Changes to a minibinder against a bacterial nucleotidyl transferase domain

The binder covered a surface of the target where helices lie beside beta strands, with exposed nonpolar side chains bordered by acidic and basic ones. The target was a bacterial polymerase nucleotidyl transferase domain-containing protein, and the binder was a helical miniprotein of 86 residues. All structures and effects described here came from computational prediction rather than measurement.

Target sequence: MPAIESIVAALHPQKIILFGSYACGNPTPDSDVDLLIIMETTDPPTERFMKVARLLRPRLFPVDIVVYTPQEIEEALKHNNAFIREICTRGITLYERS

Starting binder sequence: NKLSDKEMKEMEKLIEKFFKKVFKETEDIEDEDEVYDILFKPLSKLAAKLLKKIDDPEDYIKLMKIFSRNFDEFIDKLEEKRRERQ

Co-folded model of the target and the binder:
């Protein structure tokens, strides 16, 4: 997918996971595509979002973007956060760095 | 600690109001990079204020999705305005 290739080339993420209704097989015509991007960064959340959003212009479909660092994911999983665990186990990995 | 539905709705209204205000300030600007330059700092300040109140990853993702959807709508409206001027 061209959008994934652009993100990988510019930001060098560890992983990109599709989650939400598209990953669970229940999308509606109004459903957004939910992407979790896992990458090393010291940026605040809005700077992370803006960098990805600029790479995805012009958009062909609605996309919701959330960026976590690997450490933030580890912390959520260590505390047994059910929501993050569901994304990591039931989400569809679109890209993972070897 | 999770946010109540009321608290999340209040944050959503603040985000919507922010983008409506910025749209009025930027709708006649042709250069999209100039719009991003105007938007970036005020958006980061708003997000920082709202995210300070969020500890739960689910609430964090909900809020970021609200930002993302409002941002996409904002850009779509700007592009529509630009087409109308042609």
């Amino acid at each position: 997918m061209p959008a994934i290739e652009s993100i990988v080339a510019a930001l060098h993420p560890q992983k990109i996971i599709l989650f939400g209704s598209y990953a669970c097989g229940n999308p509606t015509p109004d459903s957004d595509v939910d992407l979790l991007i896992i990458m090393e960064t010291t940026d605040p959340p809005t700077e992370r979002f803006m960098k990805v959003a600029r790479l995805l212009r012009p958009r062909l479909f609605p996309v919701d973007i959330v960026v976590y660092t690997p450490q933030e994911i580890e912390e959520a999983l260590k505390h047994n956060n059910a929501f993050i665990r569901e994304i990591c186990t039931r989400g569809i990995t679109l890209y993972e760095r070897s | 600690n999770k946010l109540s539905d009321k608290e999340m709705k209040e944050m959503e209204k603040l985000i919507e109001k922010f983008f409506k205000k910025v749209f009025k300030e930027t709708e006649d600007i042709e250069d999209e990079d100039e719009v991003y330059d105007i938007l970036f700092k005020p958006l980061s300040k708003l997000a920082a204020k709202l995210l300070k109140k969020i500890d739960d990853p689910e609430d964090y993702i909900k809020l970021m999705k609200i930002f993302s959807r409002n941002f996409d709508e904002f850009i779509d409206k700007l592009e529509e305005k630009r087409r109308e001027r042609q």

In the starting model, the binder's fourth helix ran across the target's Phe19, Pro45, Phe49, Val66 and Phe83, while its second helix lay against the target's Glu47, Met50 and Arg54. Each round altered the best design so far, called the reference, and was compared with it.

Round 1 tried Y60F, and predicted binding was weaker. Tyr60, in the binder's fourth helix, had rested against the target's Pro45, Val66 and Tyr68. Phenylalanine keeps the ring and lacks only the hydroxyl, which suggests that the polar tip mattered here. The variant could not be placed reliably on the target, so its contacts were unknown. The starting design remained the reference.

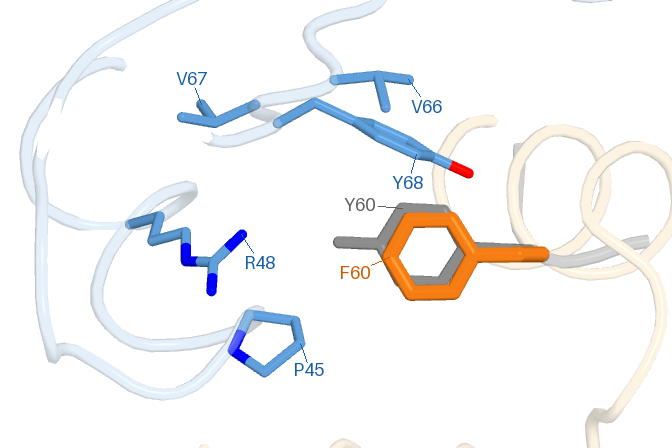
Y60F overlaid on the reference pose near the target's Pro45, Val66 and Tyr68, with the old side chain gray, the new one orange and target residues blue. Throughout, dashed lines are the polar contacts of just the one model drawn; the text goes by what most predictions agree on, which may be fewer bonds.

Round 2 combined E32I, P57I, M64F and K65E, a set computed to be unfavorable. The binder's Glu32 and Lys65 had formed salt bridges with the target's Arg57 and Asp34, respectively, while its Pro57 had touched the target's Asn81 and Ile84, and its Met64 the target's Pro45. Isoleucine cannot pair with a charge, and a glutamate at position 65 might be repelled by the target's Asp34 and Asp64. No dependable pose emerged, and the four changes were dropped with their individual effects unresolved.

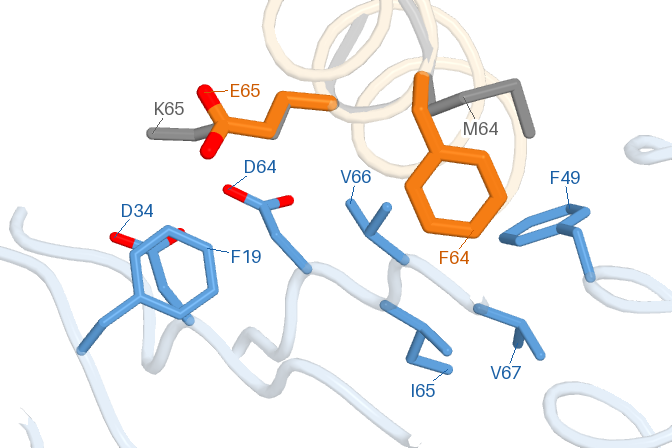
M64F and K65E overlaid on the reference pose, with the target's Asp34, Phe49, Asp64 and Val66.

In round 3, F40L, D56N, K65R and S68K together were predicted to destabilize the complex. The binder's Phe40 had lain against the target's Glu47, and its Asp56 had only grazed the target's Asn81. Arginine kept the charge at position 65, but lysine added considerable length at position 68, where serine had sat against the target's Phe49 and hydrogen-bonded to the backbone of Val63. Crowding was one possible cause, though the variant's placement was too uncertain to tell. The reference stood.

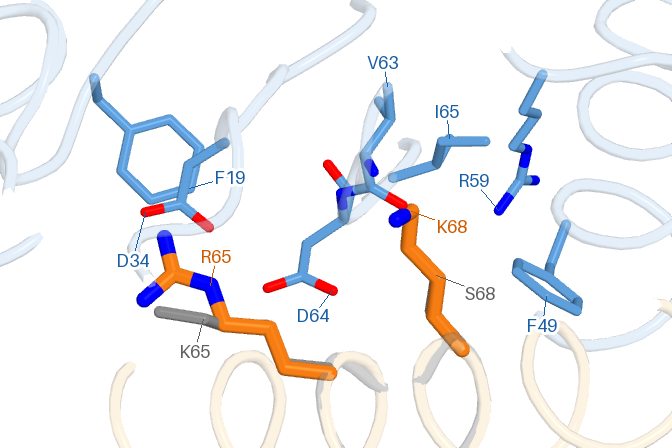
S68K and K65R overlaid on the reference pose, with the target's Asp34, Phe49, Val63 and Asp64.

Round 4 took F40L alone, and predicted binding was much stronger. At this site in the binder's second helix, phenylalanine had contacted only the target's Glu47, whereas leucine reached both Glu47 and Met50. The smaller, more flexible side chain may have let the helix settle against the nonpolar methionine. Elsewhere, the binder's Asp56 gained a hydrogen bond to the target's Asn81, and its Ser68 lost the one to the target's Val63. This design became the reference, and it implied that the loss in round 3 involved the other changes.

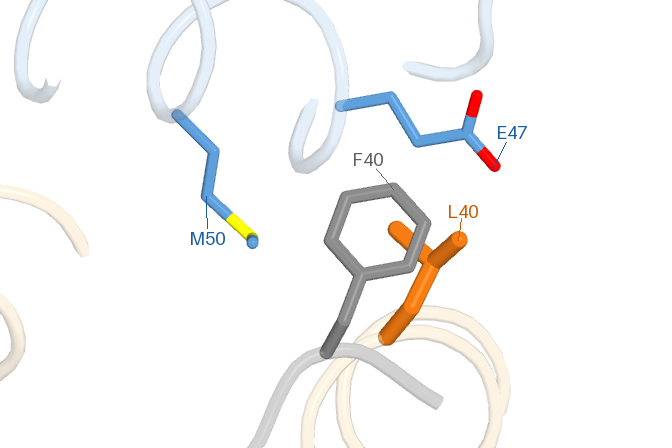
F40L beside the target's Glu47 and Met50.

Round 5 brought L3V, L14A, Y36F and I61H, which were computed to be strongly unfavorable. The binder's Leu3 and Leu14 had no lasting contact with the target, and its Tyr36 had lain on the target's Met50 and Arg54. Ile61, in the binder's fourth helix, had nestled among the target's Phe19, Val66, Tyr68 and Phe83. A polar histidine could be costly in such a greasy patch, and alanine at position 14 could have loosened the binder's own fold. Without a trustworthy pose, neither idea could be checked, and the set was discarded.

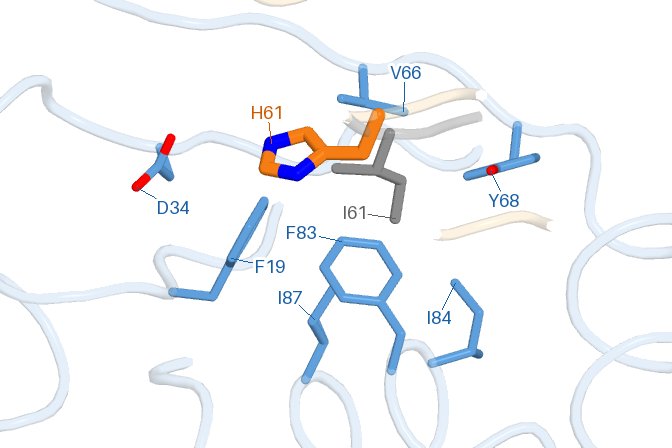
I61H among the target's Phe19, Val66, Tyr68 and Phe83.

With I61F in round 6, predicted binding was much weaker. The ring kept the contacts with the target's Phe19, Val66 and Phe83, left Tyr68, and extended toward the acidic Asp34 and Asp64. The binder's Ser68 gained a hydrogen bond to the target's Arg59, but its Leu40, Leu43 and Met64 lost touch with the target's Glu47, Thr46 and Pro45, respectively. In this design, the extra bulk seemed to be accommodated at the expense of packing elsewhere. Isoleucine was retained.

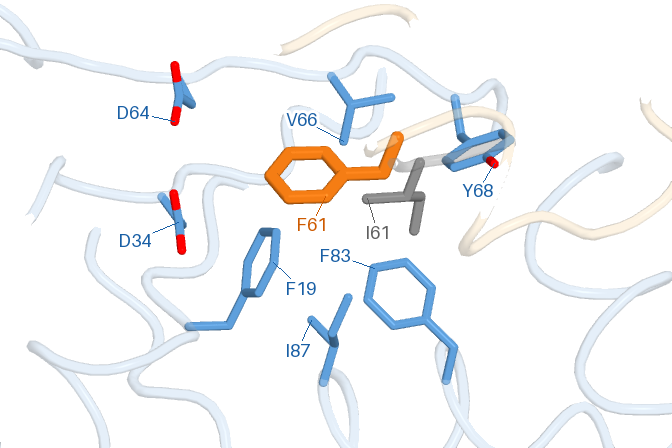
I61F with the target's Phe19, Asp34, Asp64, Val66 and Phe83.

Round 7 paired D33W with I61V and was predicted to destabilize the complex greatly. Asp33, in the binder's second helix, had formed a salt bridge with the target's Arg54, and tryptophan merely leaned on that arginine. The shorter valine still met the target's Phe19, Val66 and Phe83 but no longer reached Tyr68. Either the lost charge pair or the thinner packing could have been responsible, although the binder's Ser68 did regain its hydrogen bond to the target's Val63. Neither change was kept.

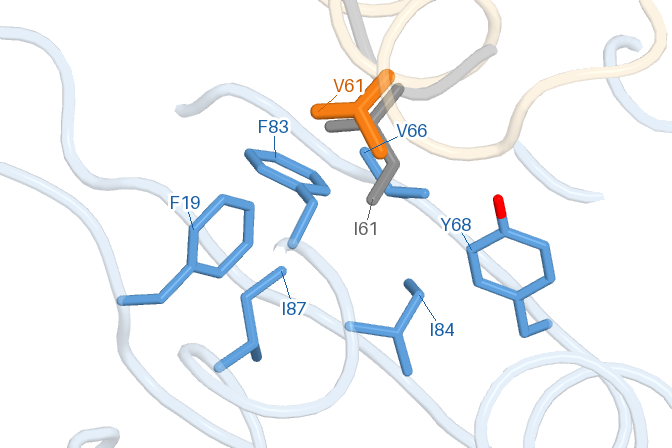
I61V with the target's Phe19, Val66, Tyr68 and Phe83.

M64V, the only change in round 8, was computed to be highly unfavorable. In the reference, Met64 reached from the binder's fourth helix to the target's Pro45, Thr46, Phe49 and Val66. Valine is shorter, branches near the backbone and is less suited to a helix, so it probably could not fill the same space. The model found no convincing pose, and methionine stayed.

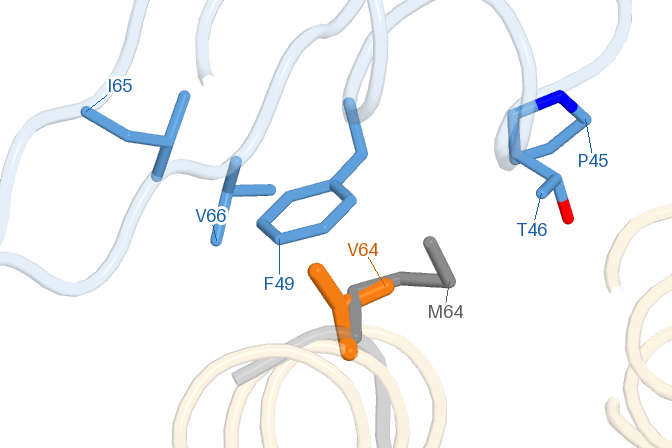
M64V with the target's Pro45, Thr46, Phe49 and Val66.

Round 9 tested E79Q, for which predicted binding was weaker. Glu79, toward the end of the binder's fourth helix, had formed a salt bridge with the target's Arg57. Glutamine, similar in size but neutral, only brushed that arginine. The hydrogen bond from the binder's Ser68 to the target's Val63 reappeared, but apparently did not make up for the missing charge. The reference was unchanged.

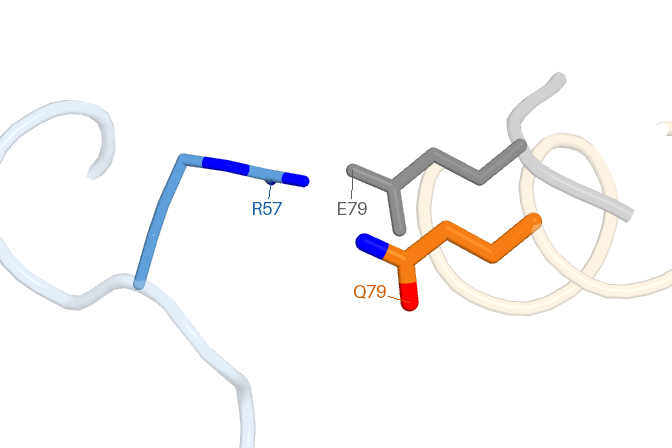
E79Q beside the target's Arg57.

Round 10 introduced E25L, Y36F, L43E and S68G, and the combination was predicted to stabilize the complex. The binder's position 25 stayed away from the interface. Its Tyr36 had covered the target's Met50 and Arg54, while the less polar phenylalanine lay along Ala53, Arg54 and Arg57, whose nonpolar portions can support a ring. Glutamate at the binder's loop position 43 gave up leucine's contacts with the target's Thr46 and Met50. Glycine at position 68 lost a hydrogen bond that serine had been making to the backbone of the target's Ile65, and only skimmed Phe49.

The effects spread further. The binder's Glu32 and Asp37 gained salt bridges to the target's Arg57 and Arg54, respectively, and the binder's Phe19 met the target's Met50, while contacts with the target's Thr46 and Asn81 were lost. The binder may have shifted toward the arginines, but no single change could be credited. All four went into the new reference.

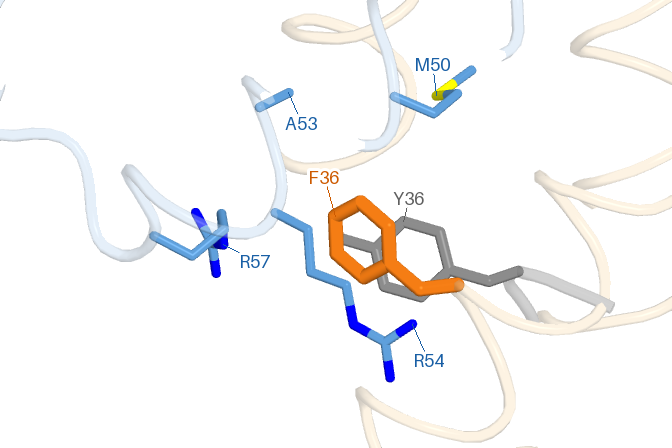
Y36F with the target's Met50, Ala53, Arg54 and Arg57.

In round 11, the changes were E32D, P42R, F71W and E79M, and predicted binding was far weaker. The binder's Glu32 and Glu79 had both paired with the target's Arg57, and the changes shortened one acid and removed the other. The binder's Pro42 had been at the fringe, near the target's Glu47. Its Phe71 had sat on the target's Phe49, Met50 and Ala53, where tryptophan may have been too large. These remained guesses because the pose was unreliable, and none of the changes was adopted.

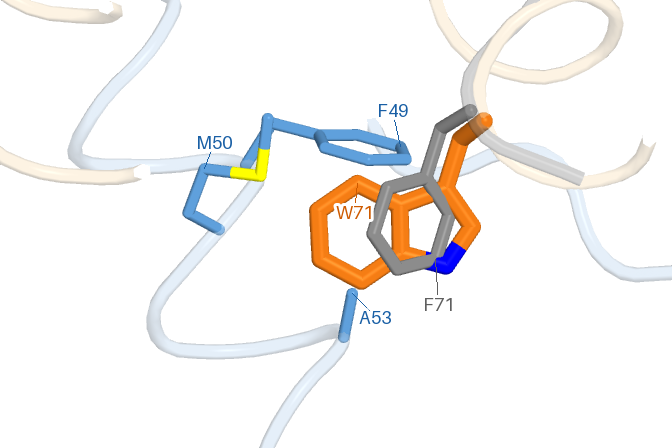
F71W overlaid on the reference pose, with the target's Phe49, Met50 and Ala53.

Round 12 tried P57A and was predicted to destabilize the complex severely. Pro57, at the start of the binder's fourth helix, had fitted against the target's Asn81 and Ile84. Proline's ring offers a compact nonpolar surface and also restrains the backbone, and losing either could explain the result. The alanine variant had no well-defined position on the target, and proline was kept.

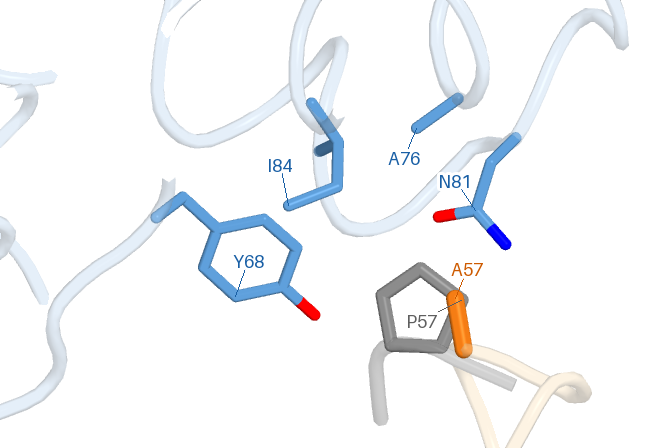
P57A overlaid on the reference pose, with the target's Tyr68, Asn81 and Ile84.

Round 13 joined I75F with E79D, a pair computed to be favorable. Both sites lay in the binder's fourth helix, facing the target's Arg57. Isoleucine had scarcely reached that arginine, whereas phenylalanine packed against it, and aspartate preserved the salt bridge made by glutamate. An aromatic face and a nearby acid both suit arginine, which may explain the gain, though the two changes were not separated. The binder's Phe19, Asp37 and Leu40 lost contacts with the target's Met50, Arg54 and Lys51, respectively. This design took over as the reference.

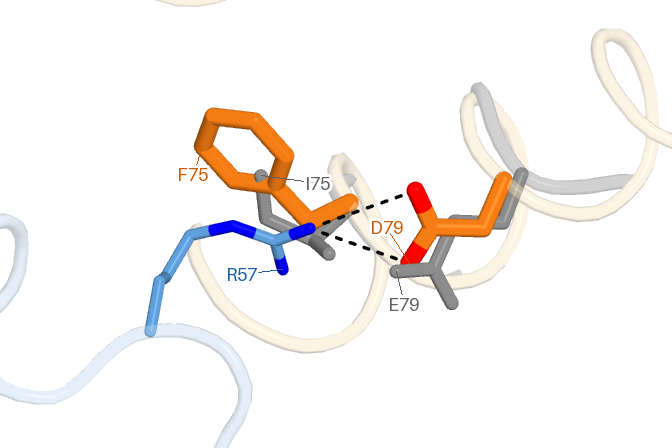
I75F and E79D beside the target's Arg57.

For E32K, P57K, I61V and F71Y in round 14, predicted binding was much weaker. Lysine replaced both the binder's Glu32, a partner of the target's Arg57, and the proline that had touched the target's Asn81 and Ile84. Valine trimmed the side chain facing the target's Phe19, Val66 and Phe83, and tyrosine added a hydroxyl to the ring on the target's Phe49 and Ala53. Charge repulsion and the loss of proline were plausible causes, but there was no credible pose to examine. The set was rejected.

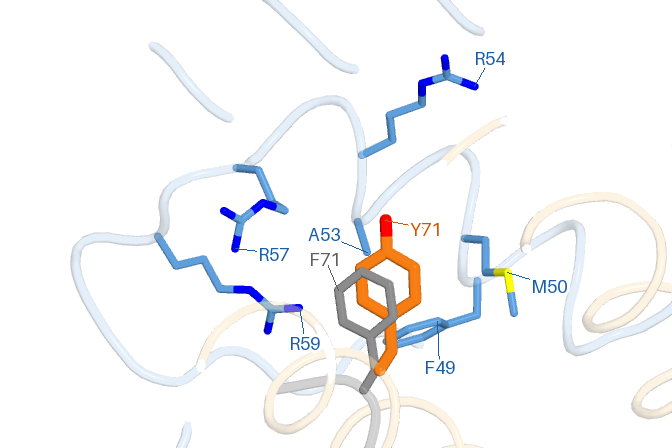
F71Y overlaid on the reference pose, with the target's Phe49, Met50, Ala53 and Arg57.

Round 15 reversed a charge with D79K, which was computed to be unfavorable. The salt bridge to the target's Arg57 disappeared, and lysine found no stable partner. The binder's Asp37 regained its bridge to the target's Arg54, and its Arg82 no longer sat close to the like-charged Arg57, but these shifts evidently did not compensate. Together with round 9, this pointed to a preference for an acid at position 79, and aspartate stayed.

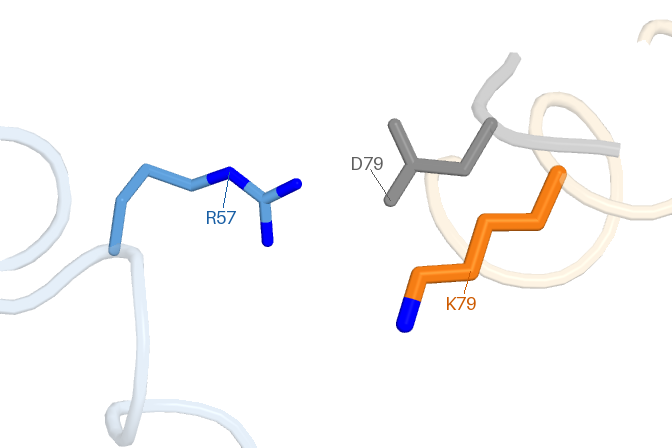
D79K beside the target's Arg57.

E58K and M64F, made together in round 16, were predicted to destabilize the complex strongly. At the binder's position 58, lysine touched the target's Phe83 just as glutamate had. At position 64, phenylalanine kept methionine's contacts with the target's Pro45 and Phe49 and added Thr46. The contacts did not explain the loss, although a rigid ring may fit less comfortably than a flexible methionine. The reference held.

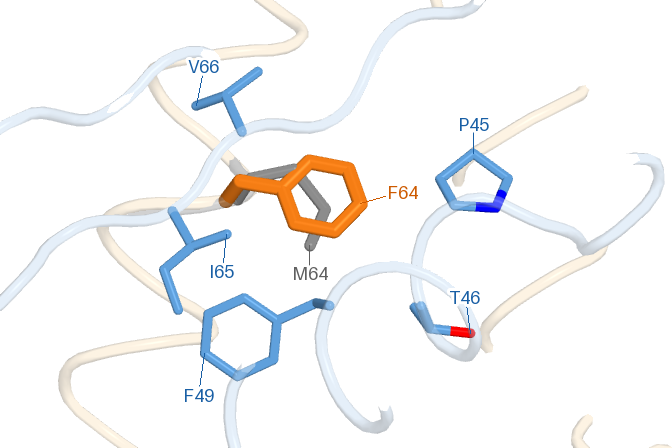
M64F with the target's Pro45, Thr46, Phe49 and Val66.

Round 17 applied I61F to the current reference, and predicted binding was about the same. The ring again added the target's Asp34 and Asp64 to the contacts with Phe19, Val66 and Phe83, while the binder's Lys65 lost its salt bridge to the target's Asp34. Unlike in round 6, no distant packing was lost, so the cost of this bulk appeared to depend on the rest of the binder. With no gain, isoleucine remained.

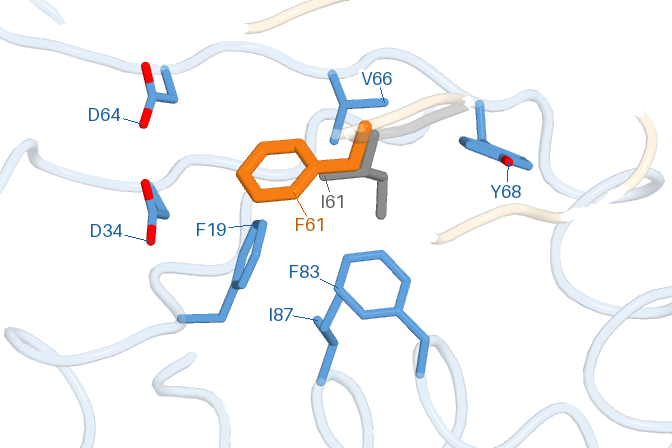
I61F with the target's Phe19, Asp34, Asp64, Val66 and Phe83.

The best design overall was the one from round 13, carrying E25L, Y36F, F40L, L43E, S68G, I75F and E79D. Its interface was modelled with confidence, and its predicted binding was much stronger than that of the starting design.

Final binder sequence: NKLSDKEMKEMEKLIEKFFKKVFKLTEDIEDEDEVFDILLKPESKLAAKLLKKIDDPEDYIKLMKIFGRNFDEFFDKLDEKRRERQ

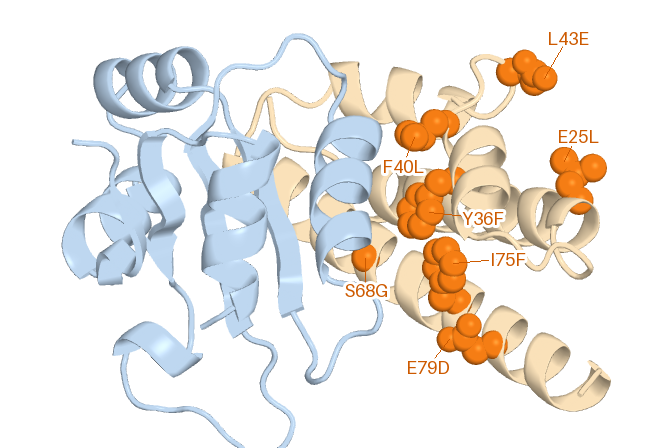
The final complex, with the target pale blue, the binder pale orange and side chains that differ from the start shown as orange spheres.

The predictions favored a binder whose fourth helix fitted closely over the target's nonpolar surface. This meant a compact proline at binder position 57 against the target's Asn81 and Ile84, and tyrosine at 60 against Pro45, Val66 and Tyr68, where it hydrogen-bonded to the target's Val67 backbone in the final model. It also meant isoleucine at 61 among the target's Phe19, Val66 and Phe83, and a long, flexible methionine at 64 over Pro45 and Phe49. In the second helix, leucine at 40 suited the target's Met50 better than phenylalanine did. The binder's Phe67 and Phe71 completed the cover over the target's Phe49, though neither was tested alone.

Around this core, the favored design answered the target's arginines with acids and rings: binder Glu32, Asp79, Phe36 and Phe75 at Arg57, Asp33 at Arg54, and Asp72 at Arg59. Its Lys65 paired with the target's Asp34. Of these, the acid at 79 had the most direct support. The predictions argued against neutralizing or reversing that charge, removing the hydroxyl at 60, replacing the proline at 57 or shortening the side chain at 64. Extra bulk at 61 was at best neutral.